Target, an Hpt domain-containing protein from Lachnospiraceae: MGVFIDKLEAYGADTEVGLARFAGDEGLYERCFYMLIDDENFATLQEAVAAKKYDEAFSAAHALKGVVGNLELAPLYQAVSVAVESLRASKLDNIEAEVAKVAEEYEKIKAL

Starting binder, a nanobody (VHH): EVQLVESGGGLVQAGGSLRLSCVASGIDFGFDSFAWYRQPPGNERDWVATILGPFTIEADSVKGRFTVSRDNAKNTLYLQMNSLEPEDTATYYCWDGFDLIWGQGTLVTVSS

Computed backbone of the complex, before any changes:
Amino acid sequence: MGVFIDKLEAYGADTEVGLARFAGDEGLYERCFYMLIDDENFATLQEAVAAKKYDEAFSAAHALKGVVGNLELAPLYQAVSVAVESLRASKLDNIEAEVAKVAEEYEKIKAL
Amino acid sequence: EVQLVESGGGLVQAGGSLRLSCVASGIDFGFDSFAWYRQPPGNERDWVATILGPFTIEADSVKGRFTVSRDNAKNTLYLQMNSLEPEDTATYYCWDGFDLIWGQGTLVTVSS
């Protein structure tokens, strides 16, 4: 079966690397992907930025980056990474737009 | 250089508890996903539990008895094993999914 892998490849994931991270266990890779769908850190990131609680926003974005990076979801990883770096450096001029880009990529992941 | 060192294995009676530790060095511990696998004598290596960001997930055969956790300040991954059964006898391995590194294993023997 490769329907899950095919969907991730179409999104832009490097599934060969992603699968290796789960020791070749496609079923486990898929289970962990669906845990990302329910990840509270995305909602926490949005809420923290809206409330200008940037320490909380950084913590949420950093945690999300870790999950997304380990799942090899490259477009979402790039979007989250931009937000993480802006928060780390306290360069907040574009943070709302950067979080909107994260939201856009997250919705693509949910539609898979 | 990334290294993973497991410890805490030993002989325990059925119904007993053990806590395994996996100390990591040379990595950003909070970023990586980690897992425990086990290899029963004469069998293939089986997935036990995974920690990915804020998420933990355990194999059905150990759910409710084993808990994976980590202490980022100590760069240590844990597996708390309760209500041990003879079928839990195996060499337990720590796995870093991001760096694709196995530890050398720690032997757990559960006597009836």

The site is mostly helical. It combines the target's nonpolar F22, C32, M35, A63 and V67 with its polar R21, R31, D39, N41 and N70. The binder's CDR1 lies against N70, CDR2 covers the nonpolar patch, and CDR3 meets R21. Numbering is sequential along each chain, without an antibody scheme.

All structures and outcomes here are computed predictions of the interface, not measurements. Replacements are always in the binder, and each mutant is compared with the parent sequence, the best design up to that point.

## Mutant 1: F55L

F55, in CDR2, rests on the target's M35 and D39. With leucine there, predicted binding is about the same. L55 keeps M35 and trades D39 for V67, so a smaller hydrophobic side chain seems adequate.

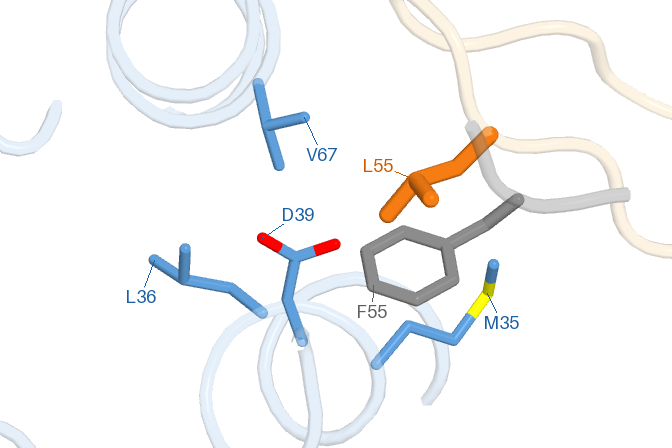
F55L beside target M35, L36, D39 and V67, with the old side chain gray, the new one orange and target residues blue. Dashes in these pictures mark polar contacts in a single prediction; the text counts only contacts that most of the models share.

## Mutant 2: L52Y/F55L/G97R/L100Y

L52 contacts target C32, V67, N70 and L71, and F55 covers M35 and D39. In CDR3, G97 grazes target R21, while L100 meets A20 and R21. This mutant is predicted to bind far worse, and no reliable complex emerges. F55L was tolerated alone, so suspicion falls on the bulky tyrosines or on placing an arginine beside R21.

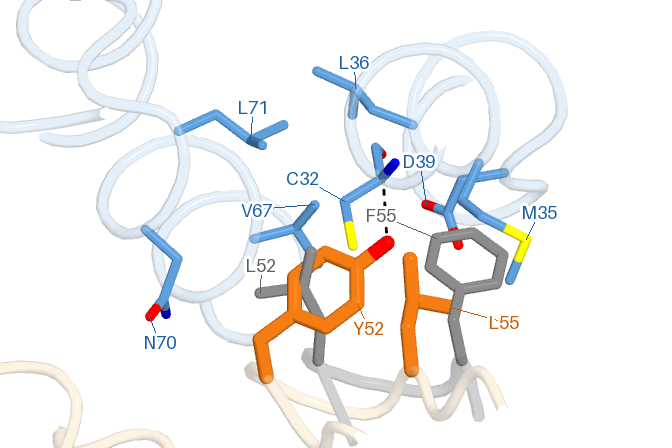
L52Y and F55L with target C32, M35, V67 and N70.

## Mutant 3: T56I

T56, in CDR2, only brushes target M35. Predicted binding is essentially unchanged. Isoleucine stays just as peripheral, although the binder's F55 now reaches target L36.

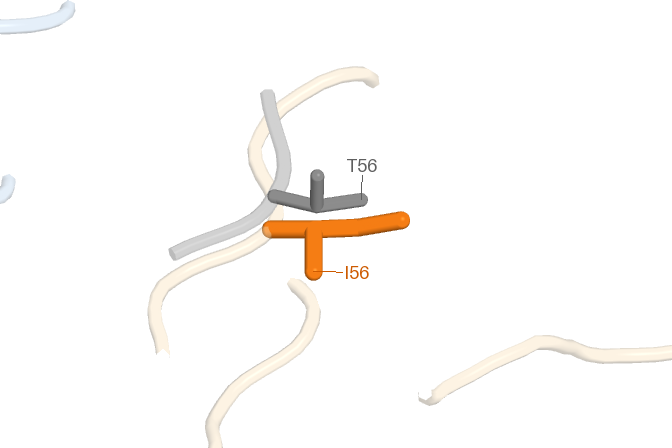
T56I, with no target residue close enough to draw.

## Mutant 4: D32T/L52I

The binder's D32 lies at the fringe of target N70, while L52 sits among C32, V67, N70 and L71. The pair is predicted to bind worse. T32 remains marginal, and I52 gains target F22 but loses V67 and L71. Isoleucine branches nearer the backbone and may fit less well, though D32T could share the blame.

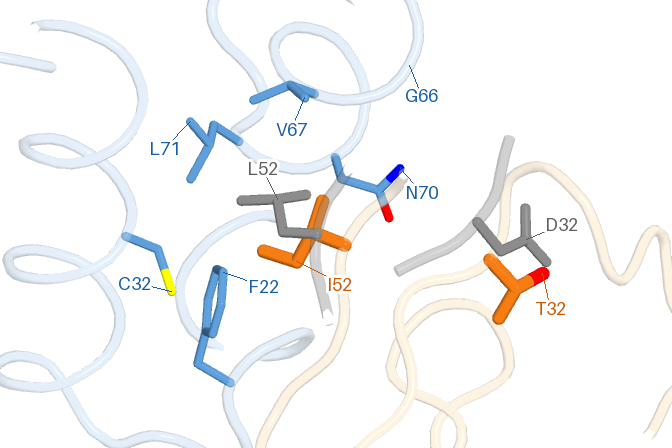
L52I and D32T with target F22, C32, V67 and N70.

## Mutant 5: P54H

P54, in CDR2, makes only glancing contact with target N41 and V67. The mutant is predicted to bind better and becomes the parent sequence. H54 hydrogen-bonds to target D39 and N41 and rests on A63, while the binder's D60 gains a salt bridge to target R31. Histidine can donate and accept hydrogen bonds, which probably lets it use a polar edge that proline's side chain cannot.

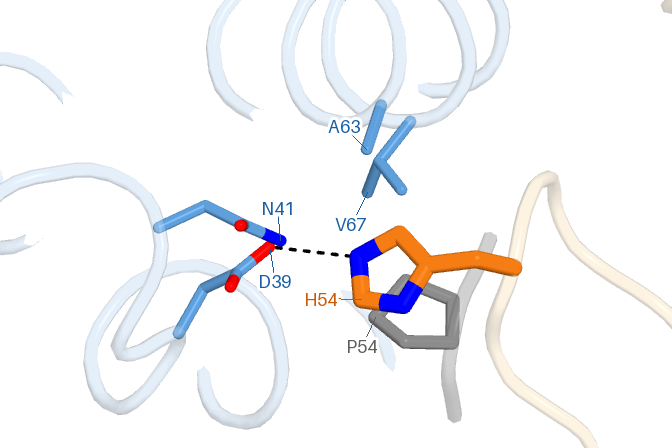
P54H with target D39, N41, A63 and V67.

## Mutant 6: G53V

G53, in CDR2, scarcely reaches target V67 and N70. Valine leaves predicted binding level, and is not kept. It settles on target G66 and V67, but the binder's L52 loses F22 and L71, so gain and loss may cancel.

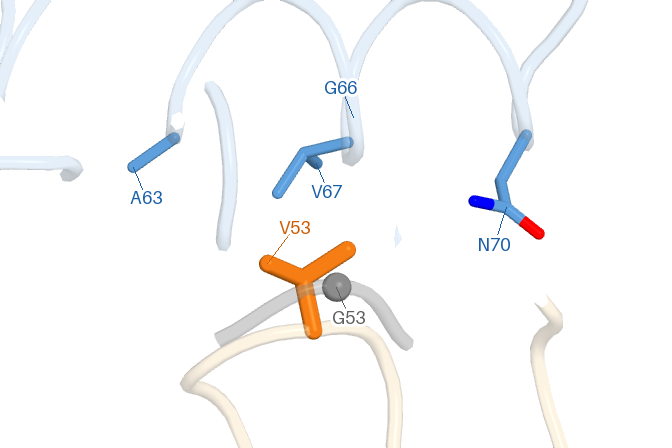
G53V with target A63, G66, V67 and N70.

## Mutant 7: S33T/F55S/F98L/L100I

S33, in CDR1, hydrogen-bonds to target N70 through side chain and backbone. F55 covers target M35, D39 and V67, F98 meets R21 and N70, and L100 touches A20. Together the replacements are predicted to bind far worse. S55 hardly reaches the target, T33 keeps only its backbone hydrogen bond, and the binder's H54 loses its bond to D39. Uncovering the nonpolar patch is a plausible cause, though no replacement is isolated.

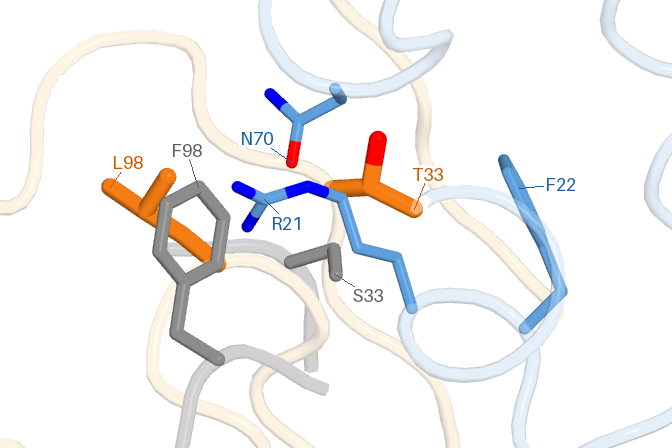
S33T and F98L with target R21, F22 and N70.

## Mutant 8: S33L/G53V

S33 again starts hydrogen-bonded to target N70, with G53 just in reach of V67 and N70. This pair is predicted to bind better, and both replacements enter the parent sequence. L33 keeps the backbone bond to N70 and leans on target F22, while V53 covers G66 and V67. Since G53V alone was neutral, S33L appears to make the difference, either by itself or in concert with valine.

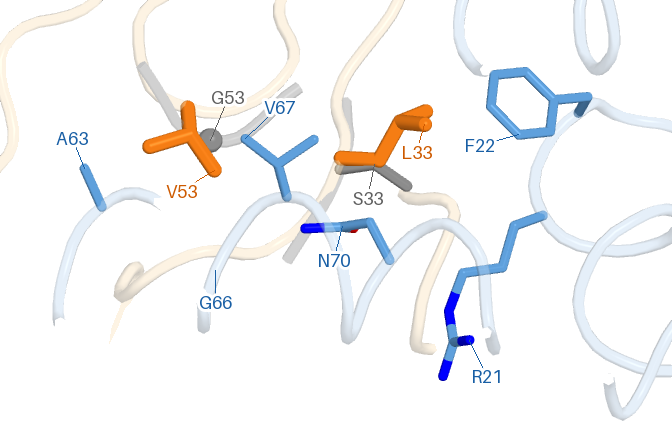
S33L and G53V with target F22, G66, V67 and N70.

## Mutant 9: F31Y/L33R/G97P/F98L

In CDR1, F31 contacts target H62, G66 and N70, and L33 meets F22 and N70. G97 skims target R21, while F98 lies on R21 and N70. The mutant is predicted to bind far worse. Y31 has no stable contact, P97 presses on R21, and L98 nearly leaves it. R33 bonds to N70 but brings positive charge close to R21, so repulsion may be one of several problems.

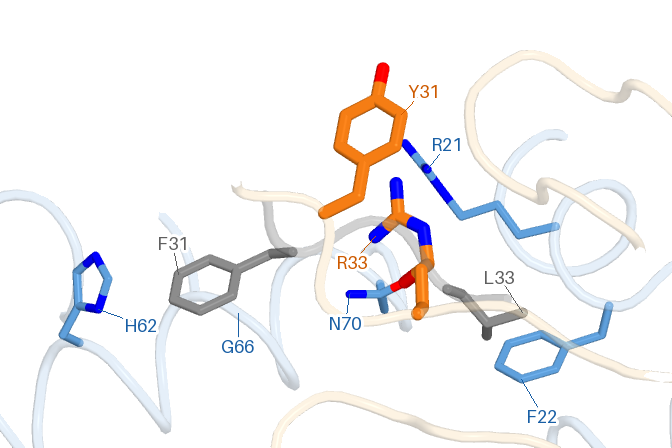
L33R and F31Y with target R21, F22, H62 and N70.

## Mutant 10: F29D/F34M/T56I/I57L

F29 and F34, in CDR1, have no lasting target contact. T56 brushes target M35, and I57 lies on L28, R31 and M35. The combination is predicted to bind better, so all four are carried forward. L57 exchanges L28 for C32, while D29, M34 and I56 remain peripheral or out of contact. The binder's L33 adds packing on target R21 and N70, and V53 on A63, as F31 lets go of H62, G66 and N70. The loops may have resettled, but no single replacement can take the credit.

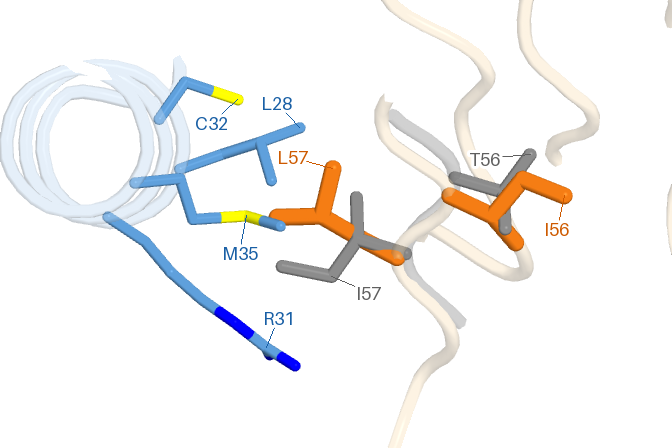
I57L and T56I with target L28, R31, C32 and M35.

## Mutant 11: L52P/V53L

L52 touches target C32, V67 and N70, and V53 spans A63, G66 and V67. Replacing both is predicted to make binding far worse. P52 retains only C32 and L53 only G66, and the binder's F55 loses target L36 and D39. Proline may distort CDR2, or leucine may be too long for position 53.

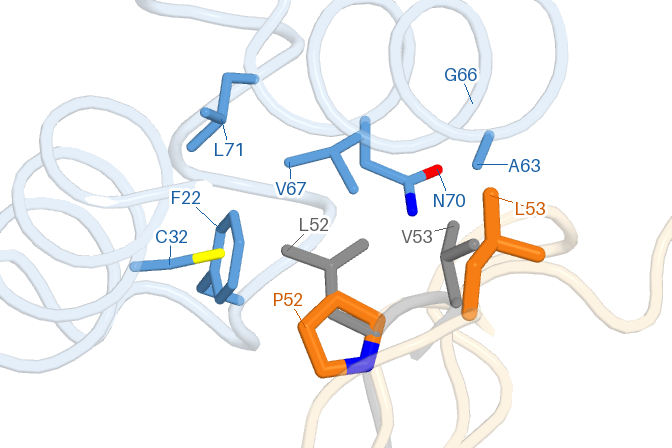
V53L and L52P with target C32, A63, G66 and V67.

## Mutant 12: L52W/V53I/L57Y/F98Q

L52 and V53 flank target V67, L57 covers R31, C32 and M35, and F98 makes a backbone hydrogen bond with R21. The mutant is predicted to bind far worse. Yet W52 adds target L71, Y57 adds L28, and both W52 and Q98 hydrogen-bond to N70. The binder's I53 and H54 lose A63, and F55 loses L36. Crowding in CDR2 is possible, but the contacts alone do not explain so large a drop.

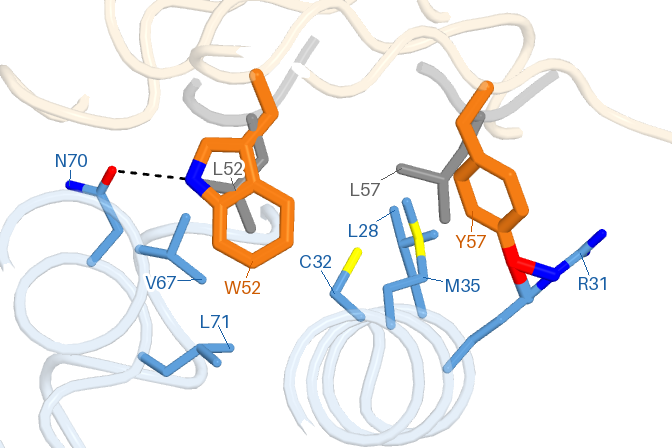
L52W and L57Y with target L28, C32, M35 and N70.

## Mutant 13: L52R/V53T/F55W/F98K

L52, V53 and F55 together cover the target's nonpolar patch, including C32, M35 and V67, while F98 bonds to R21 through the backbone. Here predicted binding is far worse. R52 bonds to target N70 but leaves C32, T53 loses steady contact, W55 shifts to C32 and M35, and H54 loses D39. K98 keeps the backbone bond. Charged and polar groups probably suit this patch poorly.

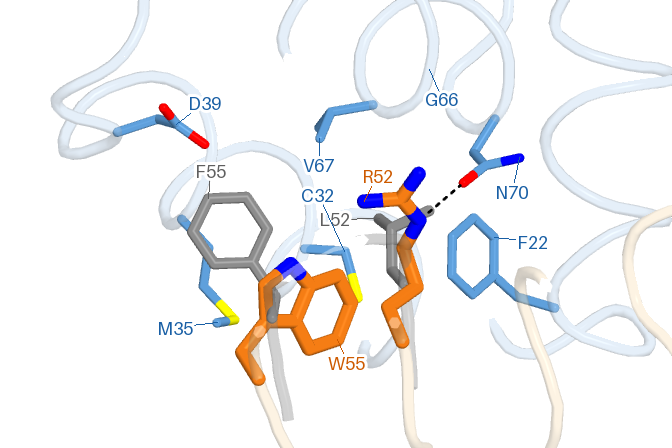
L52R and F55W with target C32, M35, V67 and N70.

## Mutant 14: L57I/F98Q

L57 lies on target R31, C32 and M35, and F98 has its backbone bond to R21. The prediction shows no real change in binding. I57 gives up C32, while Q98 keeps the bond and touches N70. Both positions seem tolerant, which suggests that I57L alone does not explain mutant 10.

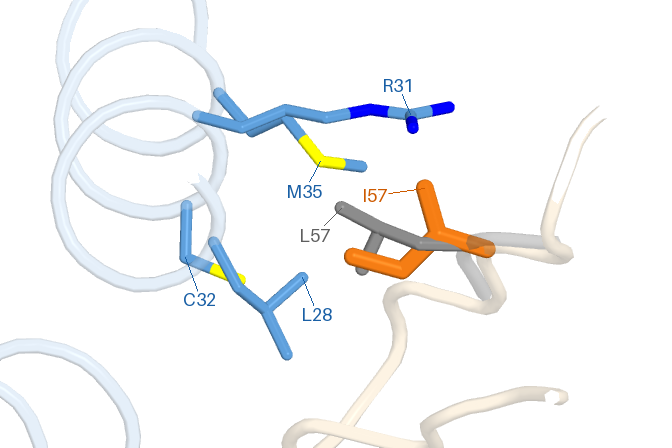
L57I with target L28, R31, C32 and M35.

## Mutant 15: L52W/H54P/F55R/G97R

L52 and F55 sit on the target's nonpolar patch, H54 bonds to D39 and N41, and G97 makes a backbone bond with R21. The mutant is predicted to bind far worse, with no dependable placement on the target. Losing histidine's hydrogen bonds, adding bulk at 52 and introducing two positive charges could all contribute.

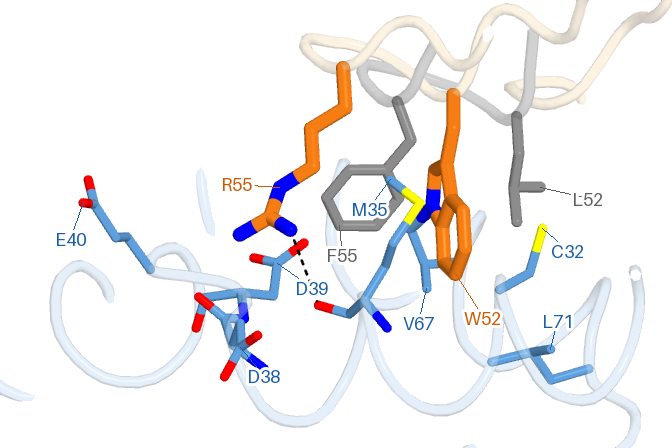
L52W and F55R with target C32, M35, D39 and V67.

## Mutant 16: L33F/L100A

L33 meets target R21, F22 and N70, and L100 meets A20 and R21. Predicted binding holds steady. F33 keeps the same partners, while A100 only grazes A20. Position 33 evidently has room for a ring, and the packing at 100 may be dispensable.

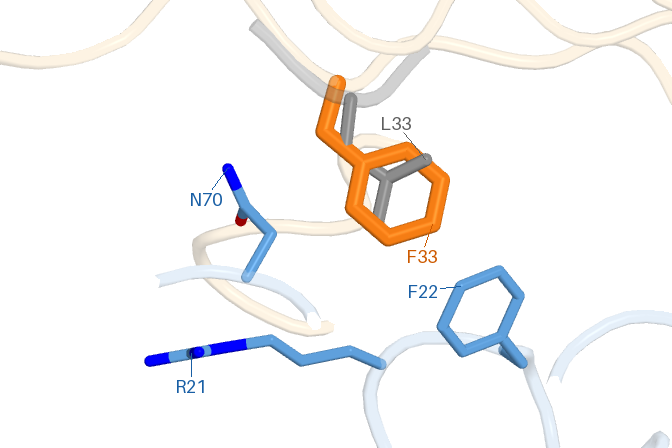
L33F with target R21, F22 and N70.

## Mutant 17: V53P/L100A

V53 spans target A63, G66 and V67, with L100 on A20 and R21. This pair is predicted to bind worse. P53 keeps only G66, and A100 has no steady contact. Because L100A was tolerated alongside L33F, proline is the likelier cause, perhaps by constraining the CDR2 backbone.

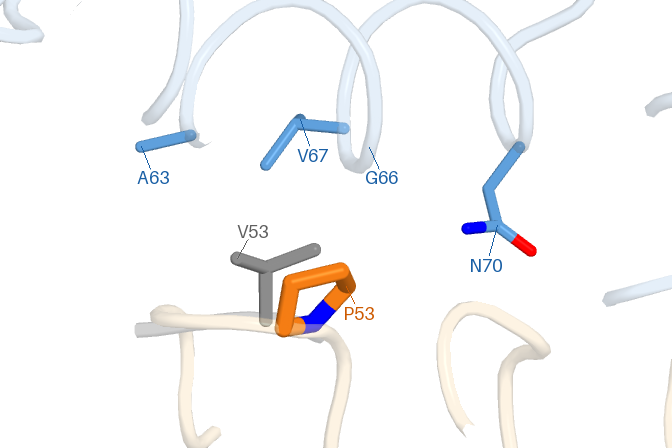
V53P with target A63, G66, V67 and N70.

## Mutant 18: L33N

L33 rests against target R21, F22 and N70. Asparagine is predicted to bind about equally well, so the parent sequence stays. N33 leaves R21 and F22 but hydrogen-bonds to N70, as the binder's D32 now does too, and L52 picks up F22. Polar contacts apparently can stand in for leucine's packing here.

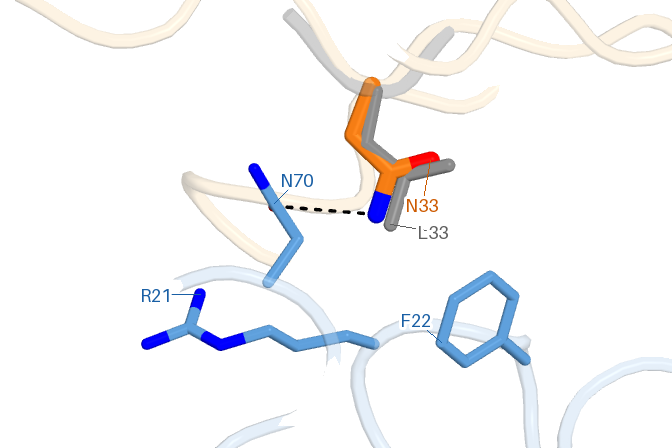
L33N with target R21, F22 and N70.

## The final design

The best design is mutant 10: EVQLVESGGGLVQAGGSLRLSCVASGIDDGFDLMAWYRQPPGNERDWVATILVHFILEADSVKGRFTVSRDNAKNTLYLQMNSLEPEDTATYYCWDGFDLIWGQGTLVTVSS

It carries F29D/S33L/F34M/G53V/P54H/T56I/I57L and is predicted to bind far better than the start, with a confidently modelled interface.

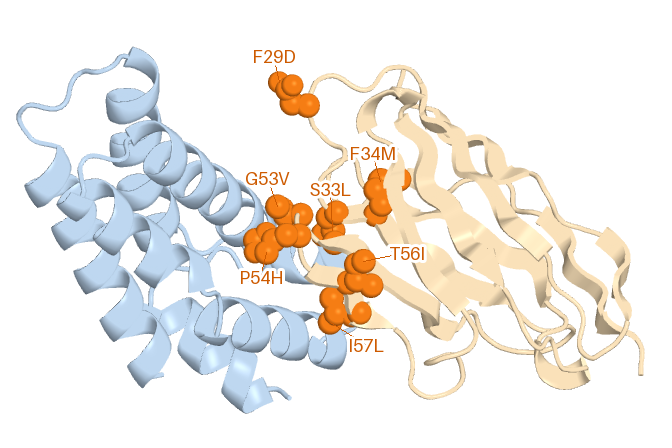
The whole final complex, with the target pale blue, the binder pale orange and side chains that differ from the start as orange spheres.

The predictions favor a CDR2 that lays well-fitted hydrophobic side chains over the target's C32, M35 and V67: leucine at 52, valine at 53, phenylalanine or leucine at 55, and leucine or isoleucine at 57. Histidine at 54, bonding to target D39 and N41, is the clearest single gain.

Binder position 33, facing target F22 and N70, accepts leucine, phenylalanine or asparagine. Around target R21, the binder's W95, G97 and F98 supply hydrogen bonds involving the backbone, and positions 98 and 100 tolerate some change.

The predictions argue against proline at 53, small polar or charged groups on the nonpolar patch, and positive charge near target R21. Every mutant that replaces L52 is predicted to bind worse, most of them far worse. These warnings all come from combined replacements, so the blame on any one residue remains an inference.